Target: 3'(2'),5'-bisphosphate nucleotidase CysQ family protein from Caulobacteraceae: PIRVRERPADAVALVSHSISDEDALRLAARNGCTQWQGMDSSLKFCLIAEGRFDAYPRTGPTSEWDTAAGQAVLEAAGGRVLAEDGRPLAYGKPGFLNGPFSAIGA

Starting nanobody, numbered sequentially: QVQLQESGGGLVQAGGSLRLSCAASGNNFSKLVLGWYRQAPGKEREFVAAITSSGSTEYADSVKGRFTISRDNAKNTVYLQMNSLKPEDTAVYYCASLKNNYWGQGTQVTVSS

This is the structural model for those sequences.
């Protein structure tokens, strides 16, 4: 069993490797993180679930099949995946498209 | 390697102002993303403000309109101008290099009612 970590003072957001400093700062700040790491791996949900990182904010489009398994793993580990309105990311949406979301550990 | 040293903290009455400075030593100051964080007793450290190498800024909602972050690349220094201070702004304020995880030792700001 894996579990999200207690959020450290140096909380780290996972973002696209190619993200600009301006966008990374905005995304990290909105998620209470003090730093970020670029990563293009599909494993971002799992890394948060394992307690290695703290947030994965996403603004670009995704499909529900891109997020469903990772969300299930993260939630089982004690994390959450939230839509822009702060509600849990829902499934069964028209076109099976997600809007922006934040995957967070503790 | 970057070293960060804060100054300018102190005791001030509510409604007053302080300006914090953070001197950075080391290479590549102009490329750093620099910011301020604060930690009140018994609370988690929280984001206050940050400024990118291009001068773009971001602020916590609790300080917008009252605090201004700026940088002077010629002096390798980042500033936090704090106006309209409130007792809830009382904390140790830390300067940080966000992309590189460097932190200063902190400077105490105390706002009395």
């Amino acid at each position: 069993p894996i579990r999200v970590r207690e959020r450290p003072a140096d909380a780290v957001a996972l973002v696209s490797h190619s993200i600009s400093d301006e966008d990374a700062l905005r995304l990290a700040a909105r998620n209470g993180c003090t730093q970020w790491q670029g990563m293009d791996s599909s494993l971002k949900f799992c890394l948060i679930a394992e307690g290695r990182f703290d947030a994965y904010p996403r603004t670009g489009p995704t499909s529900e099949w891109d997020t469903a398994a990772g969300q299930a793993v993260l939630e089982a580990a004690g994390g959450r995946v939230l839509a822009e309105d702060g509600r849990p990311l829902a499934y069964g949406k028209p076109g099976f498209l997600n809007g922006p979301f934040s995957a967070i550990g503790a | 390697q970057v070293q960060l040293q804060e100054s300018g903290g102190g005791l001030v009455q509510a409604g007053g102002s302080l300006r914090l400075s953070c001197a950075a030593s080391g290479n590549n100051f102009s490329k750093l993303v620099l910011g301020w964080y604060r930690q009140a007793p018994g609370k988690e450290r929280e984001f206050v403000a940050a400024i990118t190498s291009s001068g773009s800024t971001e602020y916590a909602d609790s300080v917008k309109g009252r605090f201004t972050i700026s940088r002077d690349n010629a002096k390798n220094t980042v500033y936090l101008q704090m106006n309209s201070l409130k007792p809830e702004d009382t904390a140790v304020y830390y300067c940080a290099s966000l992309k590189n995880n460097y932190w200063g030792q902190g400077t105490q700001v105390t706002v009395s009612s």

All structures, and all verdicts on whether an edit helps, harms or preserves binding, are computed rather than measured.

## Position 99

Problem: What does K99Y do in the binder's CDR3?

Solution: Predicted binding is weaker, so the starting design remains the parent. Lys99 forms a salt bridge with target Asp21 and rests against target Trp36. The variant cannot be placed reliably, perhaps partly because neutral tyrosine cannot supply that charge pair.

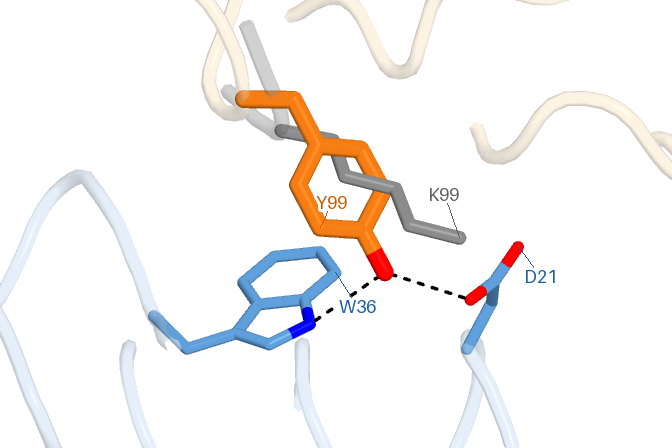
K99Y, with the old side chain gray, the new one orange and target Asp21 and Trp36 blue. These views use one predicted model apiece and draw its polar contacts as dashes; some don't hold up in repeat predictions, and the text doesn't count them.

## Position 33

Problem: How does V33I in CDR1 fare?

Solution: It scores above the parent and replaces it. Isoleucine touches target Asp21 and Trp36 as valine does, and its extra carbon may fill the space better. Binder Thr52 loses its hydrogen bond to target Glu22.

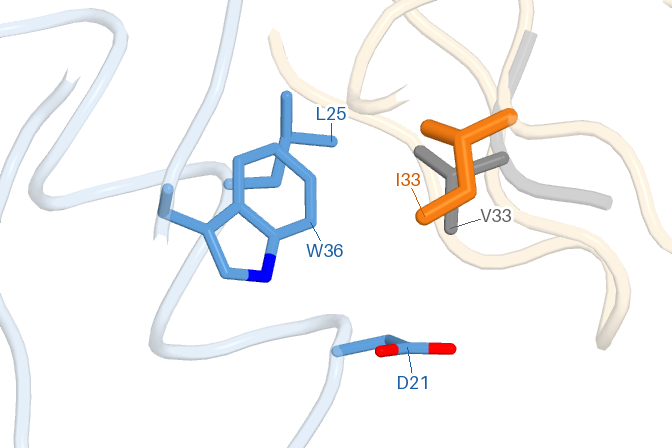
V33I beside target Asp21, Leu25 and Trp36.

## Position 58

Problem: What follows from E58D in CDR2?

Solution: Predicted binding is much weaker. Glu58 lies against target Leu25 and forms a salt bridge with target Arg26. The shorter aspartate may reach them poorly in this parent, though no dependable pose emerges.

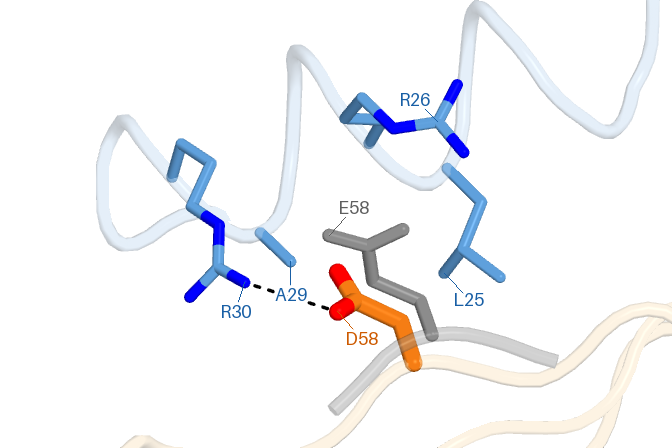
E58D near target Leu25, Arg26, Ala29 and Arg30.

## Positions 52 and 99

Problem: What does T52N+K99N do?

Solution: The predicted effect is strongly negative, and the pose uncertain. In the parent, CDR2's Thr52 touches target Glu22, while Lys99 pairs with target Asp21. Losing that charge pair may matter, but neither edit is isolated.

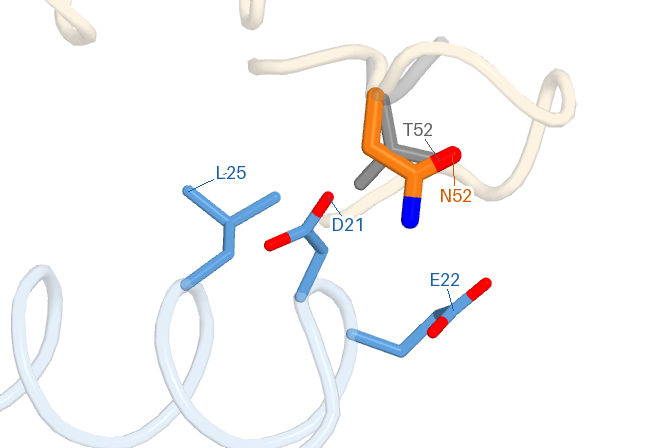
T52N laid onto the parent's pose, with target Asp21, Glu22 and Leu25.

## Positions 56 and 98

Problem: How does S56V+L98Q compare?

Solution: It scores far below the parent, with no trustworthy placement. CDR2's Ser56 contacts target Glu22, and CDR3's Leu98 grazes target Leu25, Thr34 and Trp36. A nonpolar group beside an acid, or an amide among largely nonpolar neighbors, could be responsible.

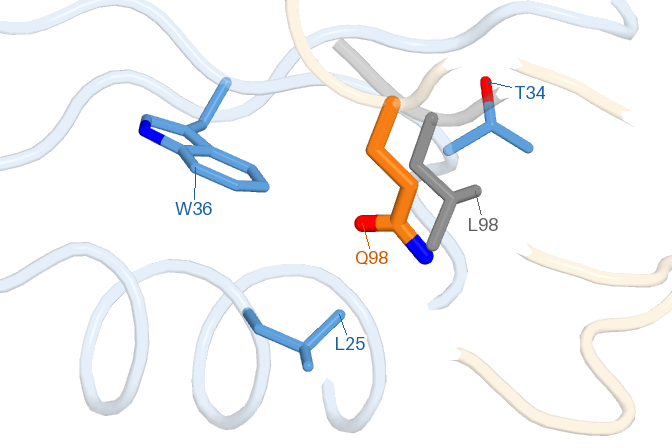
L98Q with target Leu25, Thr34 and Trp36.

## Position 98

Problem: What about the isomer swap L98I?

Solution: It is inferior by the score, and its pose is unresolved. Leucine's light contacts explain little, although branching nearer the backbone might suit this loop poorly.

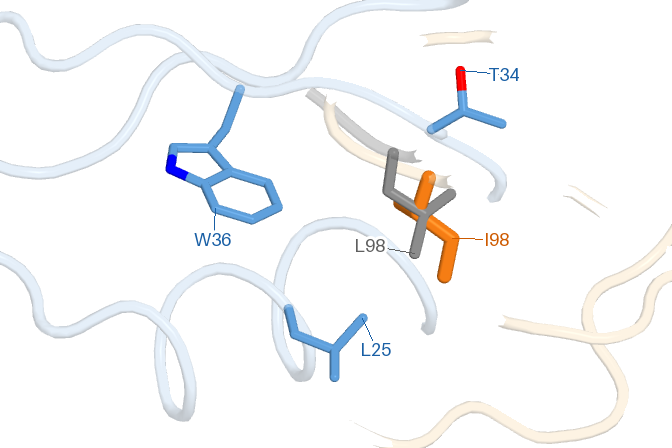
L98I beside target Leu25, Thr34 and Trp36.

## Position 33 again

Problem: What happens with I33T?

Solution: Predicted binding is far weaker, without a reliable pose. Threonine is smaller and more polar, so it probably sacrifices packing against target Asp21 and Trp36 that this parent needs.

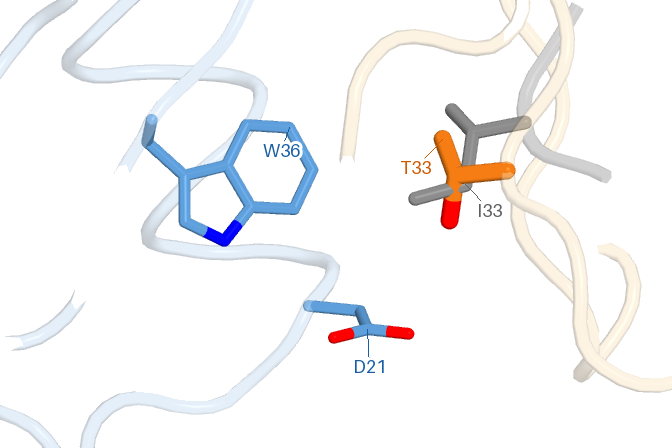
I33T near target Asp21 and Trp36.

## Positions 52 and 98

Problem: How does T52A+L98V fare?

Solution: It scores far below the parent and cannot be positioned with confidence. Both side chains shrink, possibly withdrawing position 52 from target Glu22 and position 98 from target Leu25, Thr34 and Trp36.

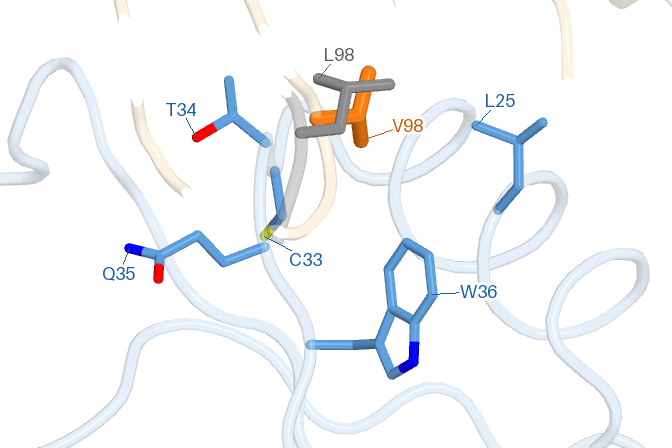
L98V with target Leu25 and Cys33 through Trp36.

## Position 50

Problem: What does A50Y do in CDR2?

Solution: The modelled interface improves, making this the parent. Alanine reaches only target Leu25, whereas tyrosine covers Leu25, Arg26 and Ala29 on the target helix, a plausible source of the gain.

Other contacts shift too. Binder Ile33 leaves target Asp21 and Trp36 for Leu25, and binder Thr52 leaves target Glu22. Binder Tyr37 gains a hydrogen bond to the backbone of target Cys33, and binder Glu58 a salt bridge to target Arg30.

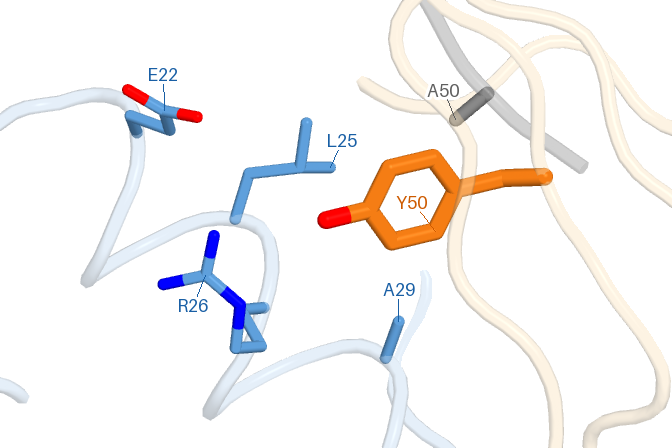
A50Y beside target Glu22, Leu25, Arg26 and Ala29.

## Position 59

Problem: What follows from Y59R in CDR2?

Solution: Predicted binding is about the same, and the parent stays. Both residues hydrogen-bond to target Arg30 through their backbone, which likely makes the side chain unimportant. Binder Asn101 loses a hydrogen bond to target Thr34.

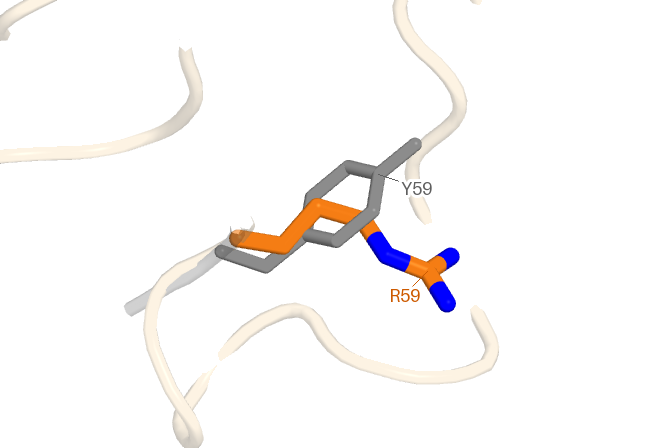
Y59R, with no target residue near enough to draw.

## Position 58 again

Problem: How does E58W compare?

Solution: It is far inferior by the score. Glu58 now forms salt bridges with target Arg26 and Arg30. The variant's placement is uncertain, but trading the acid for a bulky neutral ring is a likely cause.

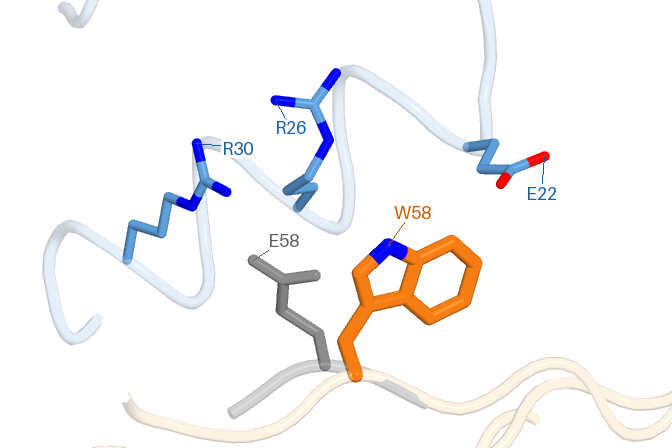
E58W with target Glu22, Arg26 and Arg30.

## Positions 58 and 98

Problem: What happens with E58D+L98F?

Solution: Predicted binding is stronger, and both edits carry forward. Asp58 keeps both salt bridges. Where Leu98 touches only target Leu25, the larger Phe98 also reaches target Ala29, Thr34 and Trp36. Binder Asn101 loses its hydrogen bond to target Thr34. Neither edit earns sole credit, but aspartate, costly earlier, may fit the arrangement that comes with binder Tyr50.

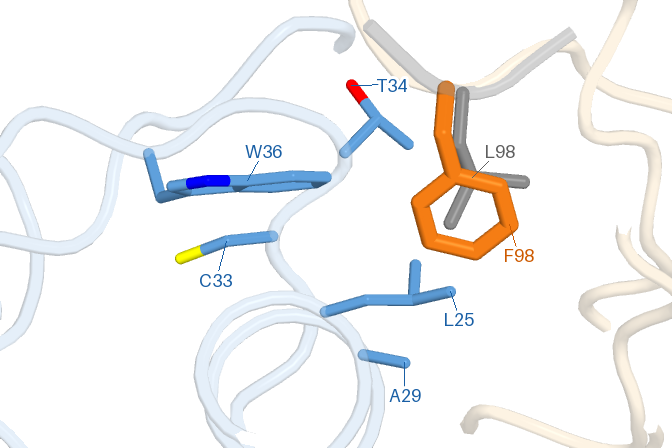
L98F among target Leu25, Ala29, Cys33, Thr34 and Trp36.

## Positions 98 and 101

Problem: What does F98L+N101T do in CDR3?

Solution: The predicted effect is positive, giving a new parent. The restored Leu98 contacts only target Thr34. Asn101 hydrogen-bonds to target Asp10, whereas Thr101 still touches that residue but bonds to Thr34 and Gln35 on the target strand. Those bonds may outweigh the lost aromatic packing. Binder Asp58 evidently does not require Phe98.

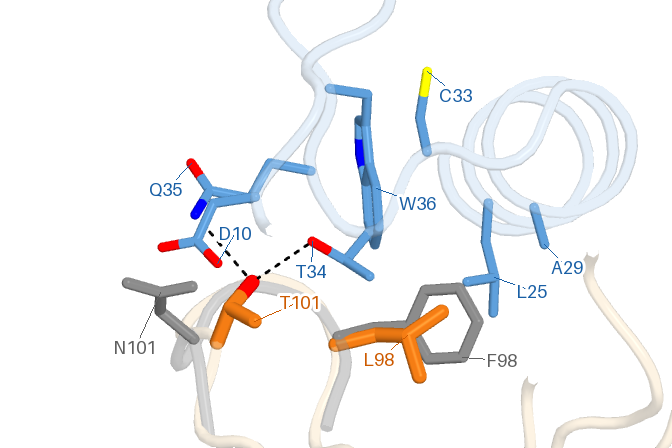
F98L+N101T with target Asp10, Leu25, Ala29 and Cys33 through Trp36.

## Position 59 again

Problem: How does Y59R fare in this parent?

Solution: It scores about level and is not kept. The backbone hydrogen bond to target Arg30 persists, again suggesting that the side chain contributes little.

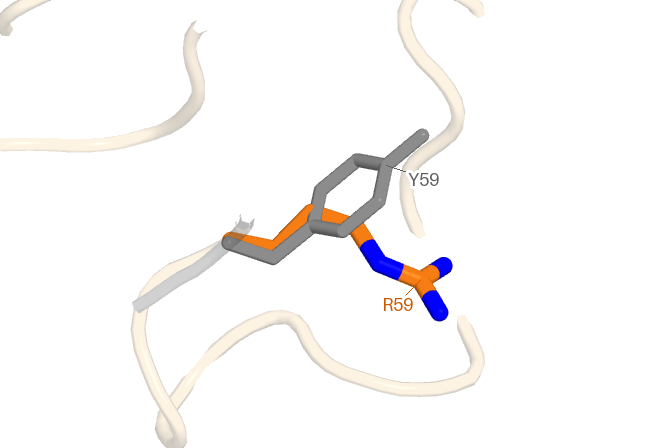
Y59R, with no target residue within drawing distance.

## Positions 50 and 101

Problem: What follows from Y50W+T101K?

Solution: The modelled interface deteriorates sharply. Trp50 gains target Glu22 but loses Ala29. Lys101 touches target Asp10 and Gln35 without threonine's hydrogen bonds to the strand. Either loss could be responsible, and a new contact between binder Leu98 and target Trp36 does not compensate.

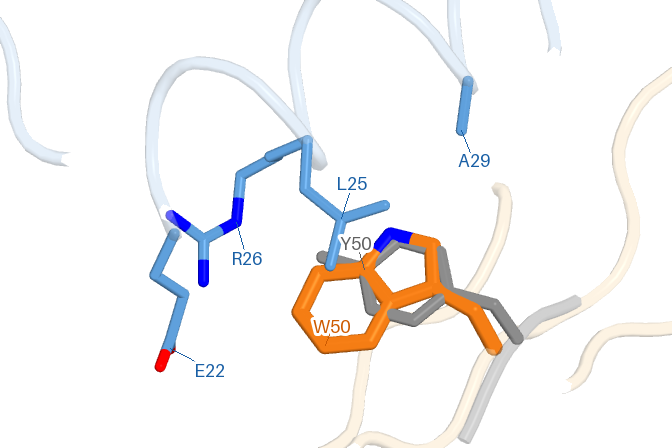
Y50W near target Glu22, Leu25, Arg26 and Ala29.

## Positions 50 and 58

Problem: What about Y50T+D58F?

Solution: Predicted binding is much weaker. Thr50 only brushes target Leu25, and Phe58 lies against target Arg26 and Arg30 without salt bridges. Binder Phe47 and Tyr59 also lose contact with target Arg30. Together, the edits appear to loosen the hold on the helix.

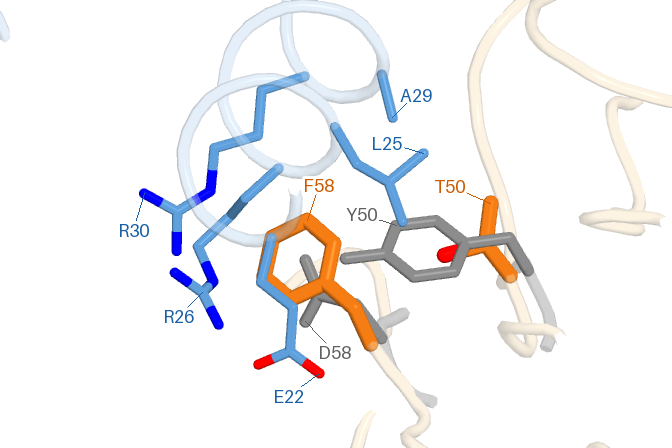
Y50T+D58F with target Glu22, Leu25, Arg26, Ala29 and Arg30.

## Positions 50 and 101 again

Problem: How does Y50M+T101S compare?

Solution: It scores far below the parent. Ser101 retains hydrogen bonds to target Thr34 and Gln35 and adds one to Asp10, but Met50 touches only target Leu25. Reduced helix coverage seems the likelier cause, though the edits are not separated. A new salt bridge from binder Glu44 to target Arg80 does not offset the loss.

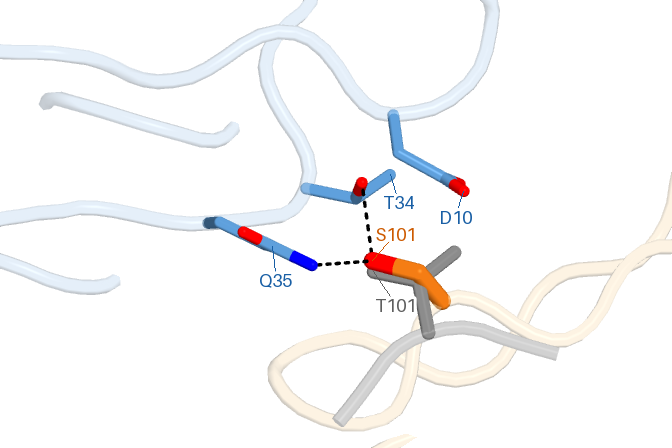
T101S beside target Asp10, Thr34 and Gln35.

## Position 98 again

Problem: What does L98P do?

Solution: The predicted effect is strongly negative, with no dependable pose. Leu98 rests against target Thr34. Proline restricts the backbone and lacks an amide hydrogen, so it may distort CDR3 where it meets the target strand.

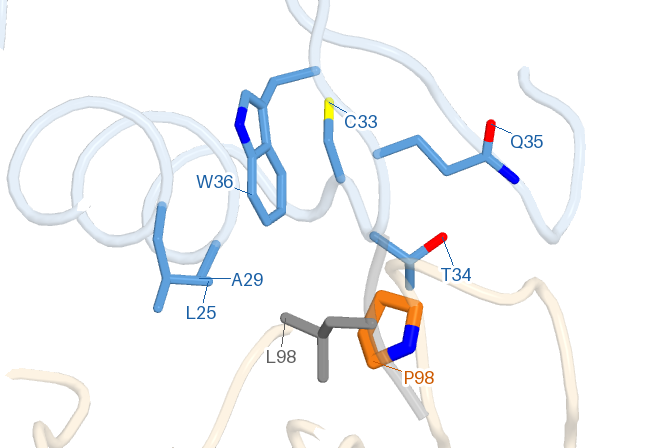
L98P laid onto the parent's pose, with target Leu25, Ala29 and Cys33 through Trp36.

## Positions 33 and 59

Problem: What happens with I33T+Y59L?

Solution: Predicted binding is essentially unchanged, and the parent stays. Thr33 preserves the contact with target Leu25, and Leu59 the backbone bond to target Arg30. Threonine may be tolerated now because position 33 no longer leans on target Asp21 and Trp36.

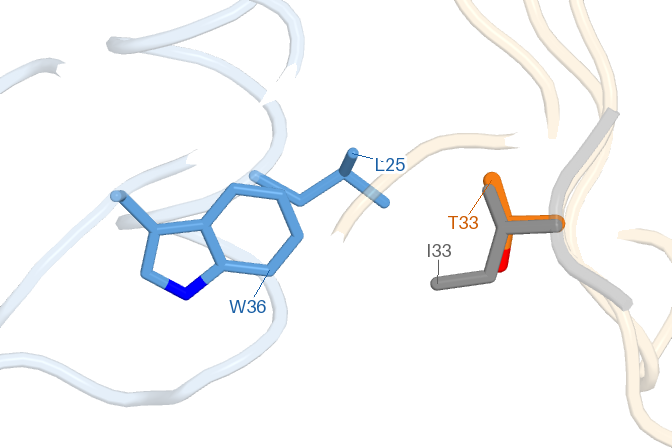
I33T near target Leu25 and Trp36.

## What the predictions favor

The best design carries V33I+A50Y+E58D+N101T, scores far above the start and has a confidently modelled interface: QVQLQESGGGLVQAGGSLRLSCAASGNNFSKLILGWYRQAPGKEREFVAYITSSGSTDYADSVKGRFTISRDNAKNTVYLQMNSLKPEDTAVYYCASLKNTYWGQGTQVTVSS

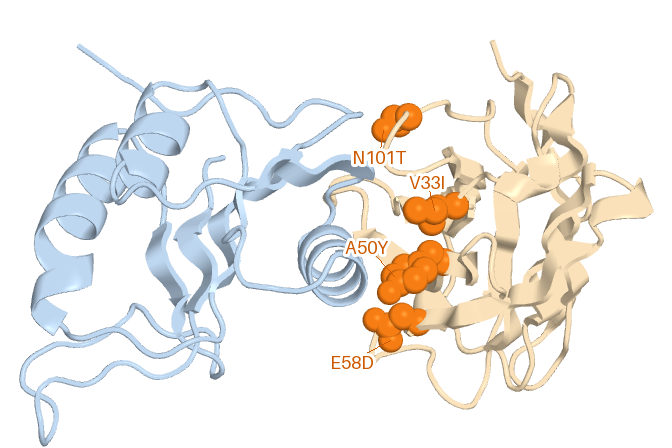
The final complex, with the target pale blue, the binder pale orange and the changed side chains as orange spheres.

Along the target helix, the predictions favor tyrosine at binder position 50, covering target Leu25, Arg26 and Ala29, and an acid at 58, pairing with target Arg26 and Arg30. The binder's framework Phe47 and Asp61 also engage that second arginine.

Along the target strand, they favor threonine at binder position 101, hydrogen-bonding to target Thr34 and Gln35, and leucine or phenylalanine at 98. Binder Lys99 bonds backbone to backbone with target Thr34 and rests on Trp36, while framework Tyr37 and Trp103 add packing and hydrogen bonds.

The predictions argue against aromatic residues at binder position 58, replacing Lys99, and isoleucine or proline at 98. Valine or glutamine at 98, lysine at 101 and replacements for Tyr50 also fare poorly, though only tested in pairs. Position 59 tolerates varied side chains, while tolerance at 33 and the preferred acid length at 58 appear to depend on the surrounding design.